A proline sits in a loop just past the end of a helix, offering a small nonpolar ring on a surface rich in charged side chains. It belongs to our target, a Metanogen output domain-containing protein from a Candidatus Lokiarchaeota archaeon, possibly just one domain of it. Our binder is a nanobody. Nothing here is measured in an experiment: the structures and the effects on binding are all computational predictions.

The target: MKKNKRVKQLKFIASIFNLALNEIQDTLGFETLTMIFRRVGEASGLSIAEKFKGRYTTIKDFGNALIRYVINPIIGDGKSQLIEEGDKIIFKLDACPYKKAGGFPIQDMSFFCHYTEGMIDTAIKTAFPDLNYQTNPAKLIANGCEHCKFVISKQI

The starting nanobody: QVQLQESGGGLVQAGGSLRLSCAASGSTSRILLMGWYRQAPGKEREFVAAITINGITNYADSVKGRFTISRDNAKNTVYLQMNSLKPEDTAVYYCAVDLLGGSGWRYWGQGTQVTVSS

Predicted structure:
């Protein structure tokens, strides 16, 4: 009985959240929605870098910590991994929470990719300011790809 | 566009102190990182120190315990307090800034000379 009440309350909040997202998009435009989610992602990235401060000395170990403690708890164990290719480090995500959306009707879920990109980019830049890296999306499930790939490369 | 102006360099005796400043102007909303690099004659530019908007700091091993970085977010200004200076610290010191928003490019100042005599 209490569990059924909590599920109904969560579904109500999720419904209001979806209506708010659609209203933001309809009134202010898709670019505004992406900017909001980019900024939310950046805030998460700063918080993660603070929590991880002093624990990881390499970008590889930091990235594996992001996979293990931040990303996989959201999308499922074994659903993401860190791949090294030459001088690049790649976050490969095999699932998207919005692609599997239970309770979030989604017209164009690519706005959420800006959250993920902002979170990864800001966490890495904050933790490793001496390495001059940038994070770029290479593949997105929101664009019909089988995986999301966020590529971390050193800037010249 | 962000413009950076360094100041506070000069000539100082070994064991002395200097304080560098770097003020950012222009499109300065959402500065994430402010920091310092240095380049000695005949050497590559090397990282010295950086500070984030939340005050997270990182230092090169060669300057830890001697240099302190700080920032004033309201003024978009970063400071480098350099104590116990050594002749090896002689270099041109460059201010650098990264912005939130994923631009990927780091903005650089023109540099300020620090010379430490023995």
């Amino acid at each position: 009985m209490k569990k059924n009440k909590r599920v109904k309350q969560l579904k109500f909040i999720a419904s209001i959240f979806n209506l708010a997202l659609n209203e933001i998009q309809d009134t202010l435009g898709f670019e505004t929605l992406t900017m909001i989610f980019r900024r939310v992602g950046e805030a998460s990235g700063l918080s993660i870098a603070e929590k991880f401060k002093g624990r990881y000395t390499t970008i590889k170990d930091f990235g594996n910590a992001l996979i293990r403690y931040v990303i996989n708890p959201i999308i499922g164990d074994g659903k993401s991994q860190l791949i090294e290719e030459g001088d690049k480090i790649i976050f490969k995500l095999d699932a998207c929470p919005y692609k599997k959306a239970g309770g979030f009707p989604i017209q164009d879920m690519s706005f959420f990719c800006h959250y993920t990109e902002g979170m990864i980019d800001t966490a890495i830049k904050t933790a490793f300011p001496d390495l001059n890296y940038q994070t770029n999306p290479a593949k997105l499930i929101a664009n019909g790809c089988e995986h999301c790939k966020f590529v971390i490369s050193k800037q010249i | 566009q962000v413009q950076l102006q360094e100041s506070g360099g000069g000539l100082v005796q070994a064991g002395g102190s200097l304080r560098l400043s770097c003020a950012a102007s222009g499109s300065t909303s959402r500065i994430l990182l402010m920091g310092w690099y240095r380049q000695a004659p005949g050497k590559e530019r090397e990282f010295v120190a950086a500070i984030t908007i939340n005050g997270i700091t990182n230092y090169a091993d060669s300057v830890k315990g001697r240099f302190t970085i700080s920032r004033d977010n309201a003024k978009n200004t970063v400071y480098l307090q350099m104590n116990s200076l050594k002749p090896e610290d002689t270099a041109v010191y460059y201010c650098a800034v990264d912005l939130l928003g994923g631009s990927g490019w780091r903005y650089w100042g023109q540099g300020t000379q620090v010379t430490v005599s023995s």

We number sequentially along each chain, without an antibody numbering scheme. That proline is the target's Pro129, and the nanobody surrounds it with Leu33, Ala50 and Asn58. Of the nanobody's three binding loops, CDR1 meets the target's helical residues Glu42 and Lys125, CDR2 lies against Leu46, Lys53 and Thr126, and CDR3 stretches from Glu42 to Gln134 on a strand. Every mutation is in the nanobody, and each step is built on and compared with the running best.

We begin in CDR2 with Ile53 to Leu, which is predicted to bind worse. The isoleucine rests on the target's Leu46, while the leucine variant cannot be placed on the target with confidence. The two are equally large and greasy, so the position of the branch may matter. We keep the starting design.

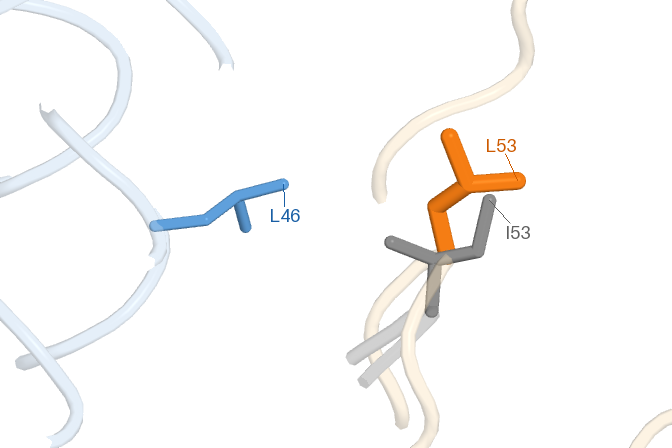
Ile53 to Leu beside target Leu46, with the old side chain gray, the new one orange and target residues blue. Each close-up shows one of several predicted models, with close polar atoms joined by dashes; a bond that most other predictions lack is treated as absent in the text.

Next come Leu32 to Pro in CDR1 and Gly101 to Lys, Gly104 to Pro and Arg106 to Pro in CDR3. The result is a far poorer predicted binder, with no reliable pose. Leu32 was lying against target Thr122 and Lys125, and the glycines were making backbone hydrogen bonds to target Glu42, Gln134 and Gln155. Prolines restrict a backbone and could disrupt this arrangement, though we cannot single one out.

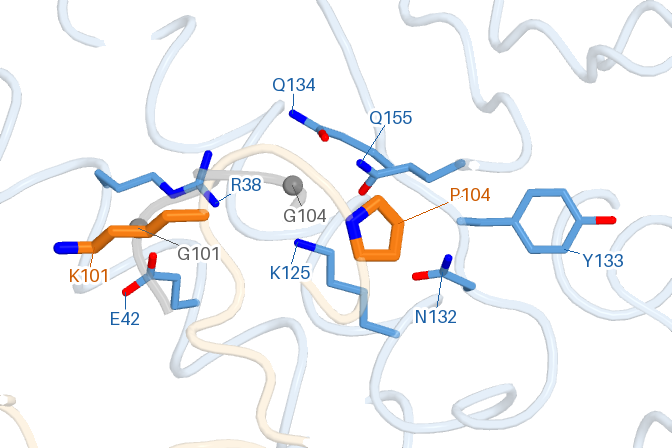
Gly104 to Pro and Gly101 to Lys, overlaid on the earlier pose near target Glu42, Gln134 and Gln155.

With Ile56 to Leu, in CDR2, the nanobody is expected to be a stronger binder. Isoleucine touches the target's Ala49, Glu50, Lys53 and Thr126; leucine keeps only Glu50 and Lys53, whose carbon stems can support a nonpolar neighbor. These contacts alone do not explain the gain. Leu56 joins the running best.

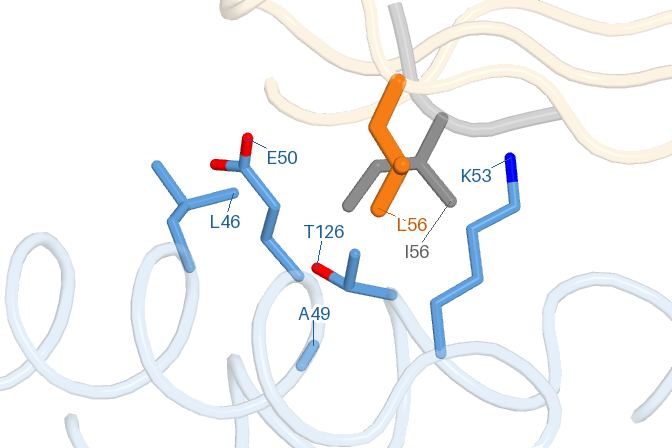
Ile56 to Leu among target Ala49, Glu50, Lys53 and Thr126.

Also in CDR2, Thr52 to Ser gives a better predicted binder. Without its methyl group, the residue only grazes target Thr126. Meanwhile the nanobody's Gly101 gains a backbone hydrogen bond to target Arg38, and its Leu33 leaves target Lys125. Perhaps the smaller side chain lets the loops settle more comfortably. We carry Ser52 forward.

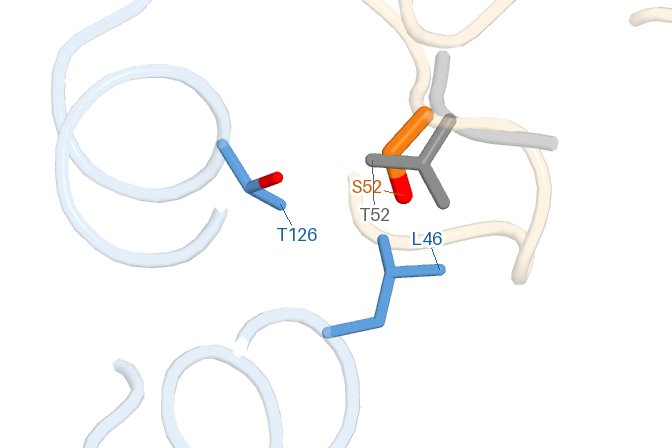
Thr52 to Ser near target Leu46 and Thr126.

In CDR1, Leu33 to Ile is expected to make a weaker binder. Leucine leans on the target's Pro129, whereas isoleucine leans on Lys125 instead. Giving up the proline ring appears to be a poor trade in this setting, and Leu33 stays.

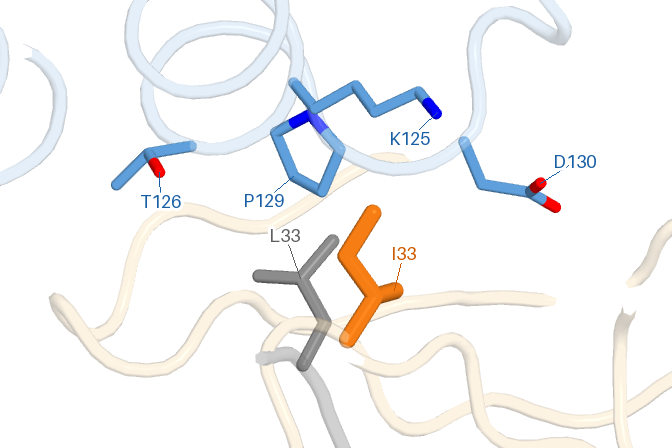
Leu33 to Ile near target Lys125 and Pro129.

Now take Asn58 to Gly in CDR2: this design is predicted to bind worse. With the side chain gone, position 58 hardly reaches target Pro129, and the framework's Tyr37 and Phe47 lose their hold on that residue too. The nanobody's Gly101 also loses its bond to target Arg38. New contacts, including a salt bridge from nanobody Asp98 to target Lys125, apparently do not compensate. We leave it aside.

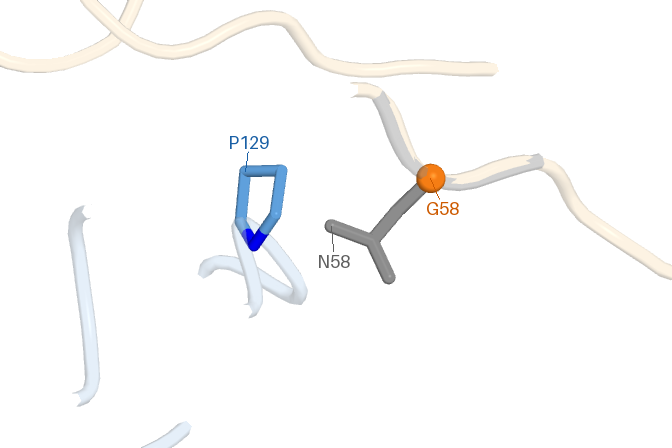
Asn58 to Gly beside target Pro129, with the old binder overlaid on the new pose.

The next step combines Arg30 to Ser, Asn54 to Lys, Gly102 to Met and Ser103 to Pro, across all three loops, and is expected to be a much weaker binder. No dependable pose emerges. Serine cannot replace Arg30's salt bridge to target Glu42. Hydrogen bonds from Asn54 to the backbone of target Leu46, and from Gly102 to target Gln134, are also at risk. Any of these could contribute, and the running best stands.

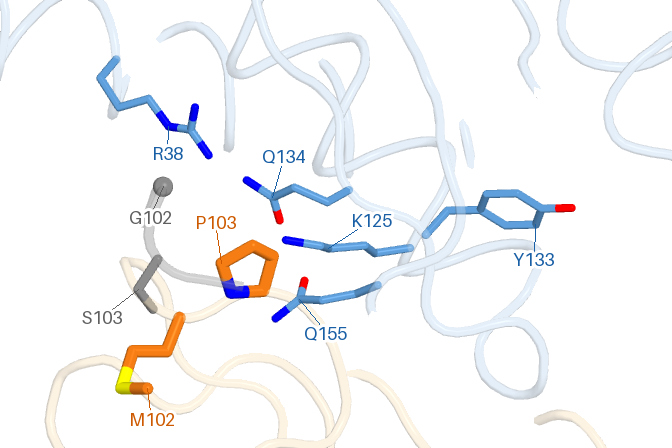
Ser103 to Pro and Gly102 to Met, overlaid on the earlier pose near target Gln134 and Gln155.

Then we have Leu33 to Ile, Leu56 to Ile, Asn58 to Gly and, in CDR3, Asp98 to Glu. Together they are predicted to bind better, and all four enter the running best. Asp98 had no steady partner; glutamate, one carbon longer, lies along the target's Lys125 and forms a salt bridge with it. Ile33 now touches both Lys125 and Pro129, and Ile56 spans the target's Lys53, Ala127 and Pro129. Gly58 only brushes the surface, but the nanobody's Ser52 reaches Pro129 and hydrogen bonds to the backbone of target Thr126.

There are losses too: nanobody Tyr37 and Phe47 leave Pro129, and Ile53 leaves target Leu46. And notice that Ile33 and Gly58 each fared worse alone, while Ile56 reverses an earlier gain. A residue's value seems to depend on its neighbors, and no single mutation can take the credit.

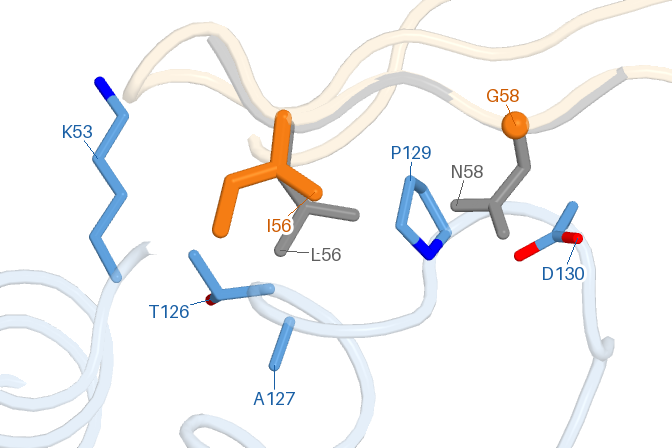
Leu56 to Ile and Asn58 to Gly near target Lys53, Ala127 and Pro129, with the old binder overlaid on the new pose.

Ser52 to Pro, Asn54 to Asp and Tyr59 to Asp in CDR2, with Ser103 to Lys in CDR3, yield a far poorer predicted binder whose placement is uncertain. Proline lacks the hydroxyl that Ser52 offers target Thr126. Asn54 was hydrogen bonding to target Glu50, and Tyr59 was skimming target Asp130, so both new aspartates could face a like charge. These are plausible causes that we cannot separate, and we keep none of the mutations.

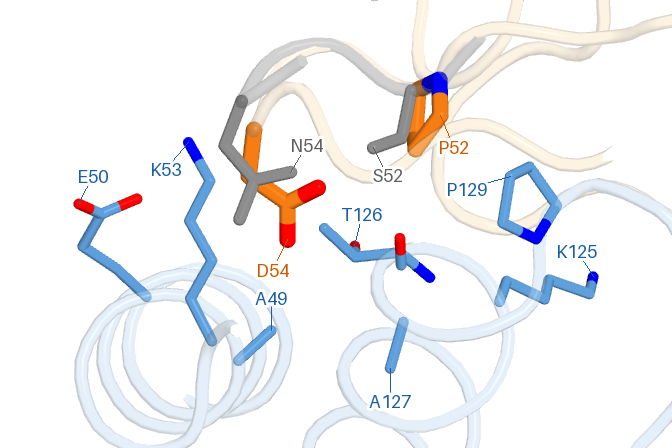
Asn54 to Asp and Ser52 to Pro, overlaid on the earlier pose near target Glu50, Lys53 and Thr126.

With Ile33 to Gln, Gly58 to Asp, Leu100 to Pro and Ser103 to His, the nanobody is predicted to bind much worse, and again we have no trustworthy pose. Glutamine puts a polar group where Ile33 covered target Lys125 and Pro129, aspartate brings negative charge near target Asp130, and proline replaces the leucine resting on target Glu42. The blame may be shared, and the running best is unchanged.

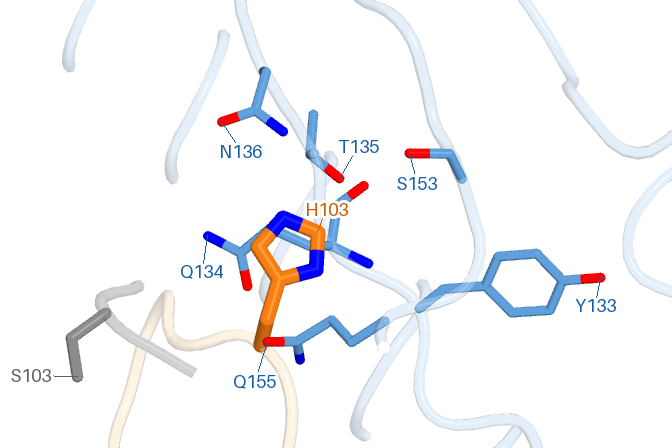
Ser103 to His, overlaid on the earlier pose near target Gln134 and Gln155.

Our next step makes Tyr59 to His, Glu98 to Asp, Leu100 to Ile and Gly104 to Ser, for a poorer predicted binder. His59 and Ile100 keep much the same contacts, and Ser104 adds a hydrogen bond to target Asn132. But the shorter Asp98 loses the salt bridge to target Lys125, and the nanobody's Gly101 loses its bond to target Glu42. Those losses may outweigh the additions, and we stay with the running best.

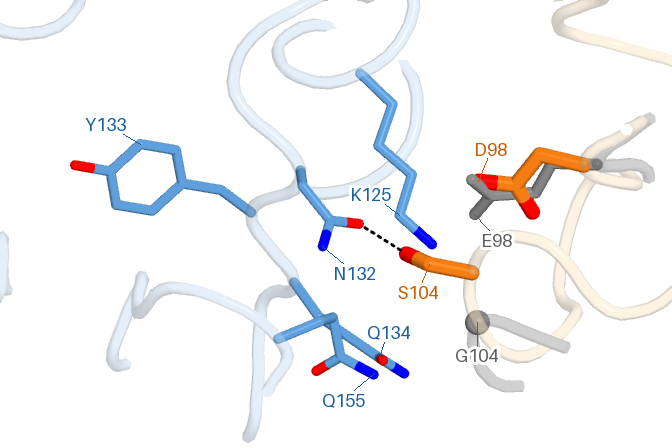
Gly104 to Ser and Glu98 to Asp near target Lys125, Asn132 and Gln155.

On its own, Ser52 to Phe is expected to give a far weaker binder. Serine nestles against the target's Thr126 and Pro129, while the phenylalanine variant finds no convincing pose. Since serine also outdid threonine, space here is probably tight. Ser52 remains.

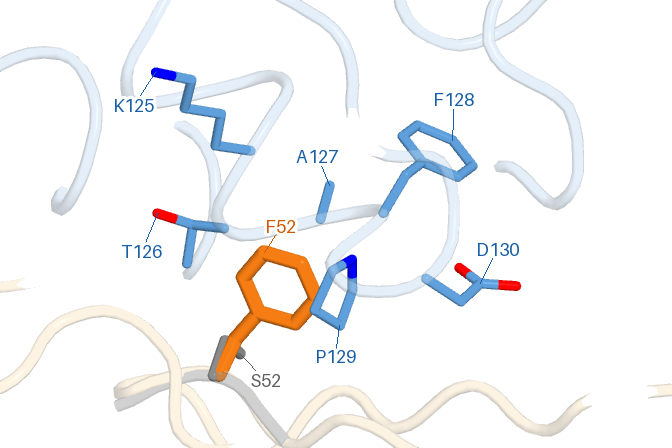
Ser52 to Phe, overlaid on the earlier pose near target Thr126 and Pro129.

Glu98 to Met is predicted to bind far worse. Methionine still lies against the target's Lys125 but has no charge for a salt bridge. The nanobody also loses hydrogen bonds from Gly102 to target Gln134 and from Arg106 to target Asn132, along with Ser52's contact with target Pro129. This single mutation suggests that length is not enough and that the charge helps anchor CDR3. We keep Glu98.

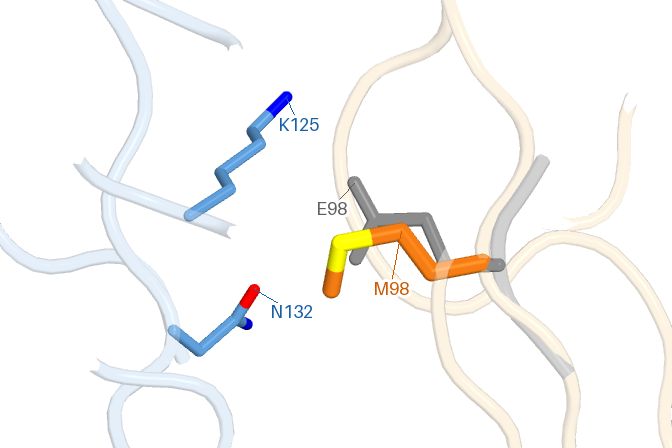
Glu98 to Met near target Lys125 and Asn132.

Arg30 to Lys, Leu32 to Gln, Leu100 to Phe and Gly104 to Ala together make a much poorer predicted binder, with no well-defined pose. Lysine keeps the charge that pairs with target Glu42 but has less reach. Glutamine makes the contact with target Lys125 more polar, and phenylalanine adds bulk beside Glu42. We cannot tell which matters most, and none is carried forward.

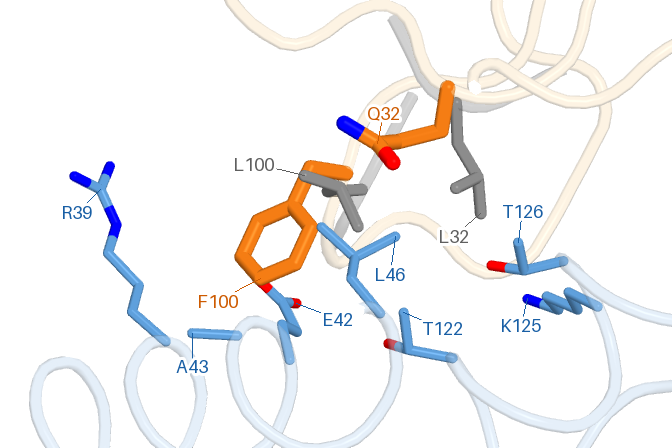
Leu100 to Phe and Leu32 to Gln, overlaid on the earlier pose near target Glu42 and Lys125.

Now consider Leu32 to Phe, Tyr59 to His, Leu100 to Gly and Gly101 to Pro, a design expected to be a far weaker binder. Phe32 actually touches more of the target, adding Leu46, Thr122 and Thr126, and Pro101 reaches target Thr122 and Lys125. Yet Gly100 has no steady contact, position 101 loses its hydrogen bond to target Glu42, and the nanobody's Ile33 and Glu98 no longer lie snugly against Lys125. The new contacts may displace more useful ones, so the running best holds.

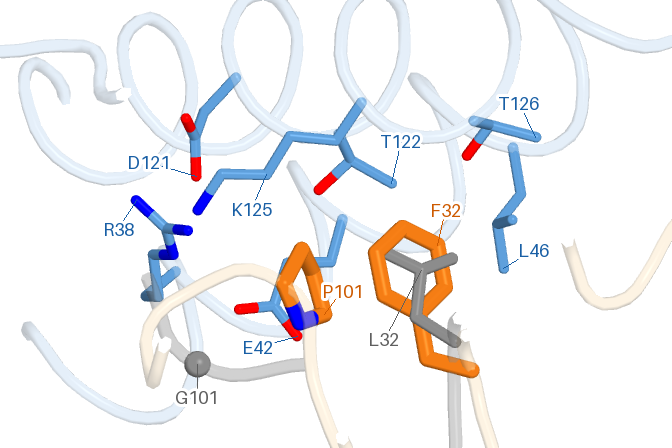
Leu32 to Phe and Gly101 to Pro near target Glu42, Thr122 and Lys125.

Back in CDR2, Ala50 to Leu is predicted to bind much worse. Alanine's methyl group sits directly against the target's Pro129, and the leucine variant cannot be positioned reliably. The likely reading is that the proline ring needs the room a leucine would fill. Ala50 stays.

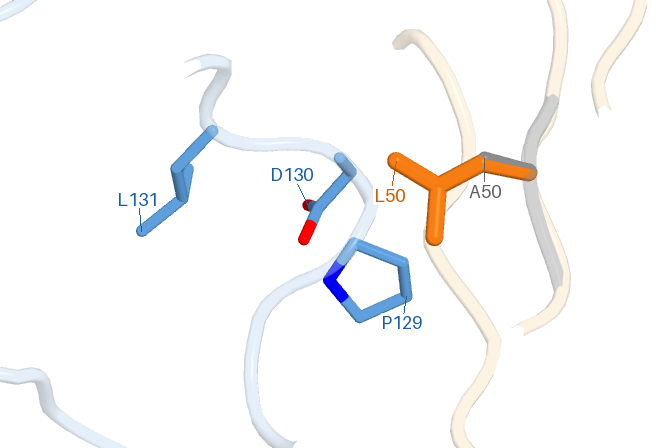
Ala50 to Leu, overlaid on the earlier pose near target Pro129 and Asp130.

With Ile56 to Leu, Thr57 to Trp, Tyr59 to Asn and Gly104 to Asn, the nanobody is predicted to bind about as well as before. Leu56 keeps target Lys53 and Ala127 but leaves Pro129, and the nanobody's Gly102 and Arg106 lose their hydrogen bonds. Positions 57, 59 and 104 only skim the target before and after, which may explain why such different side chains are tolerated. The running best stays in place.

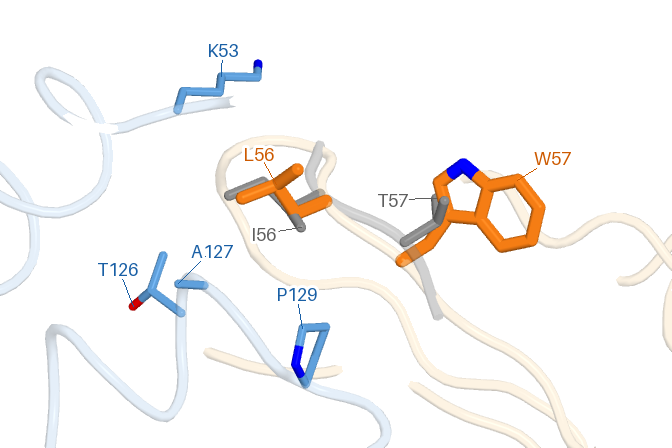
Ile56 to Leu and Thr57 to Trp near target Lys53, Ala127 and Pro129.

In CDR3, Leu100 to Glu is a far poorer predicted binder. Leucine rests on the target's Glu42; glutamate scarcely touches either it or target Arg39. The nanobody's Arg30 also loses its salt bridge to Glu42. Replacing a nonpolar contact with a like charge probably pushes this part of the interface apart, and we keep Leu100.

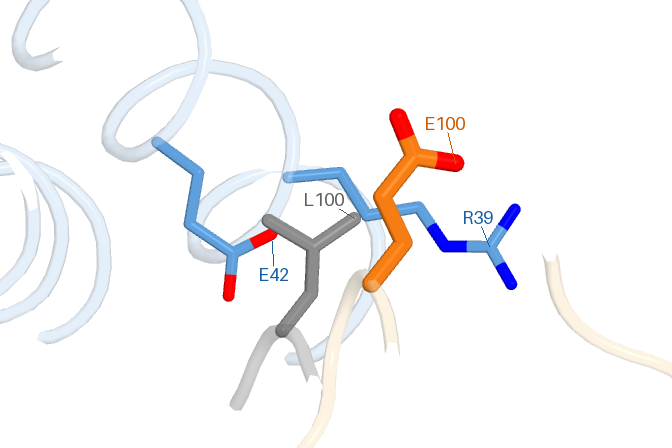
Leu100 to Glu near target Arg39 and Glu42, with the old binder overlaid on the new pose.

The best design overall therefore differs from the start by Leu33 to Ile, Thr52 to Ser, Asn58 to Gly and Asp98 to Glu. It is predicted to bind far better than the starting nanobody, though confidence in its modelled interface is only moderate.

Its sequence: QVQLQESGGGLVQAGGSLRLSCAASGSTSRILIMGWYRQAPGKEREFVAAISINGITGYADSVKGRFTISRDNAKNTVYLQMNSLKPEDTAVYYCAVELLGGSGWRYWGQGTQVTVSS

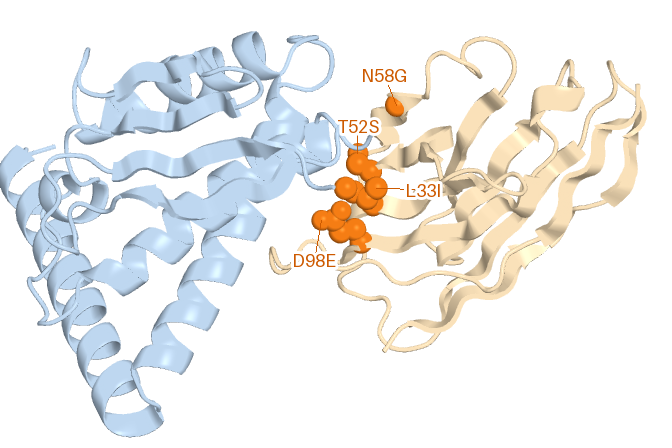
The final complex, with the target pale blue, the nanobody pale orange and side chains that differ from the start as orange spheres.

So what does this target want? Around its Pro129 and Thr126, the predictions favor a close fit: small Ala50 and Ser52 on the nanobody, flanked by aliphatic side chains at 33 and 56. At the target's Lys125, they favor a long acidic partner, Glu98, with Leu32 and Ile33 alongside. At its Glu42, they favor nonpolar Leu100, in a design that also keeps the Arg30 salt bridge and the Gly101 backbone bond. The nanobody's Asn54, Gly102 and Arg106 supply further hydrogen bonds, while 57, 59 and 104 seem more forgiving.

The predictions argue against bulk at nanobody positions 50 and 52, an uncharged replacement at 98 and negative charge at 100. Every step that introduces proline also fares badly, although always in company with other mutations. And they favor judging Ile33 and Gly58 in context, since those residues help form the best design only as part of a combination.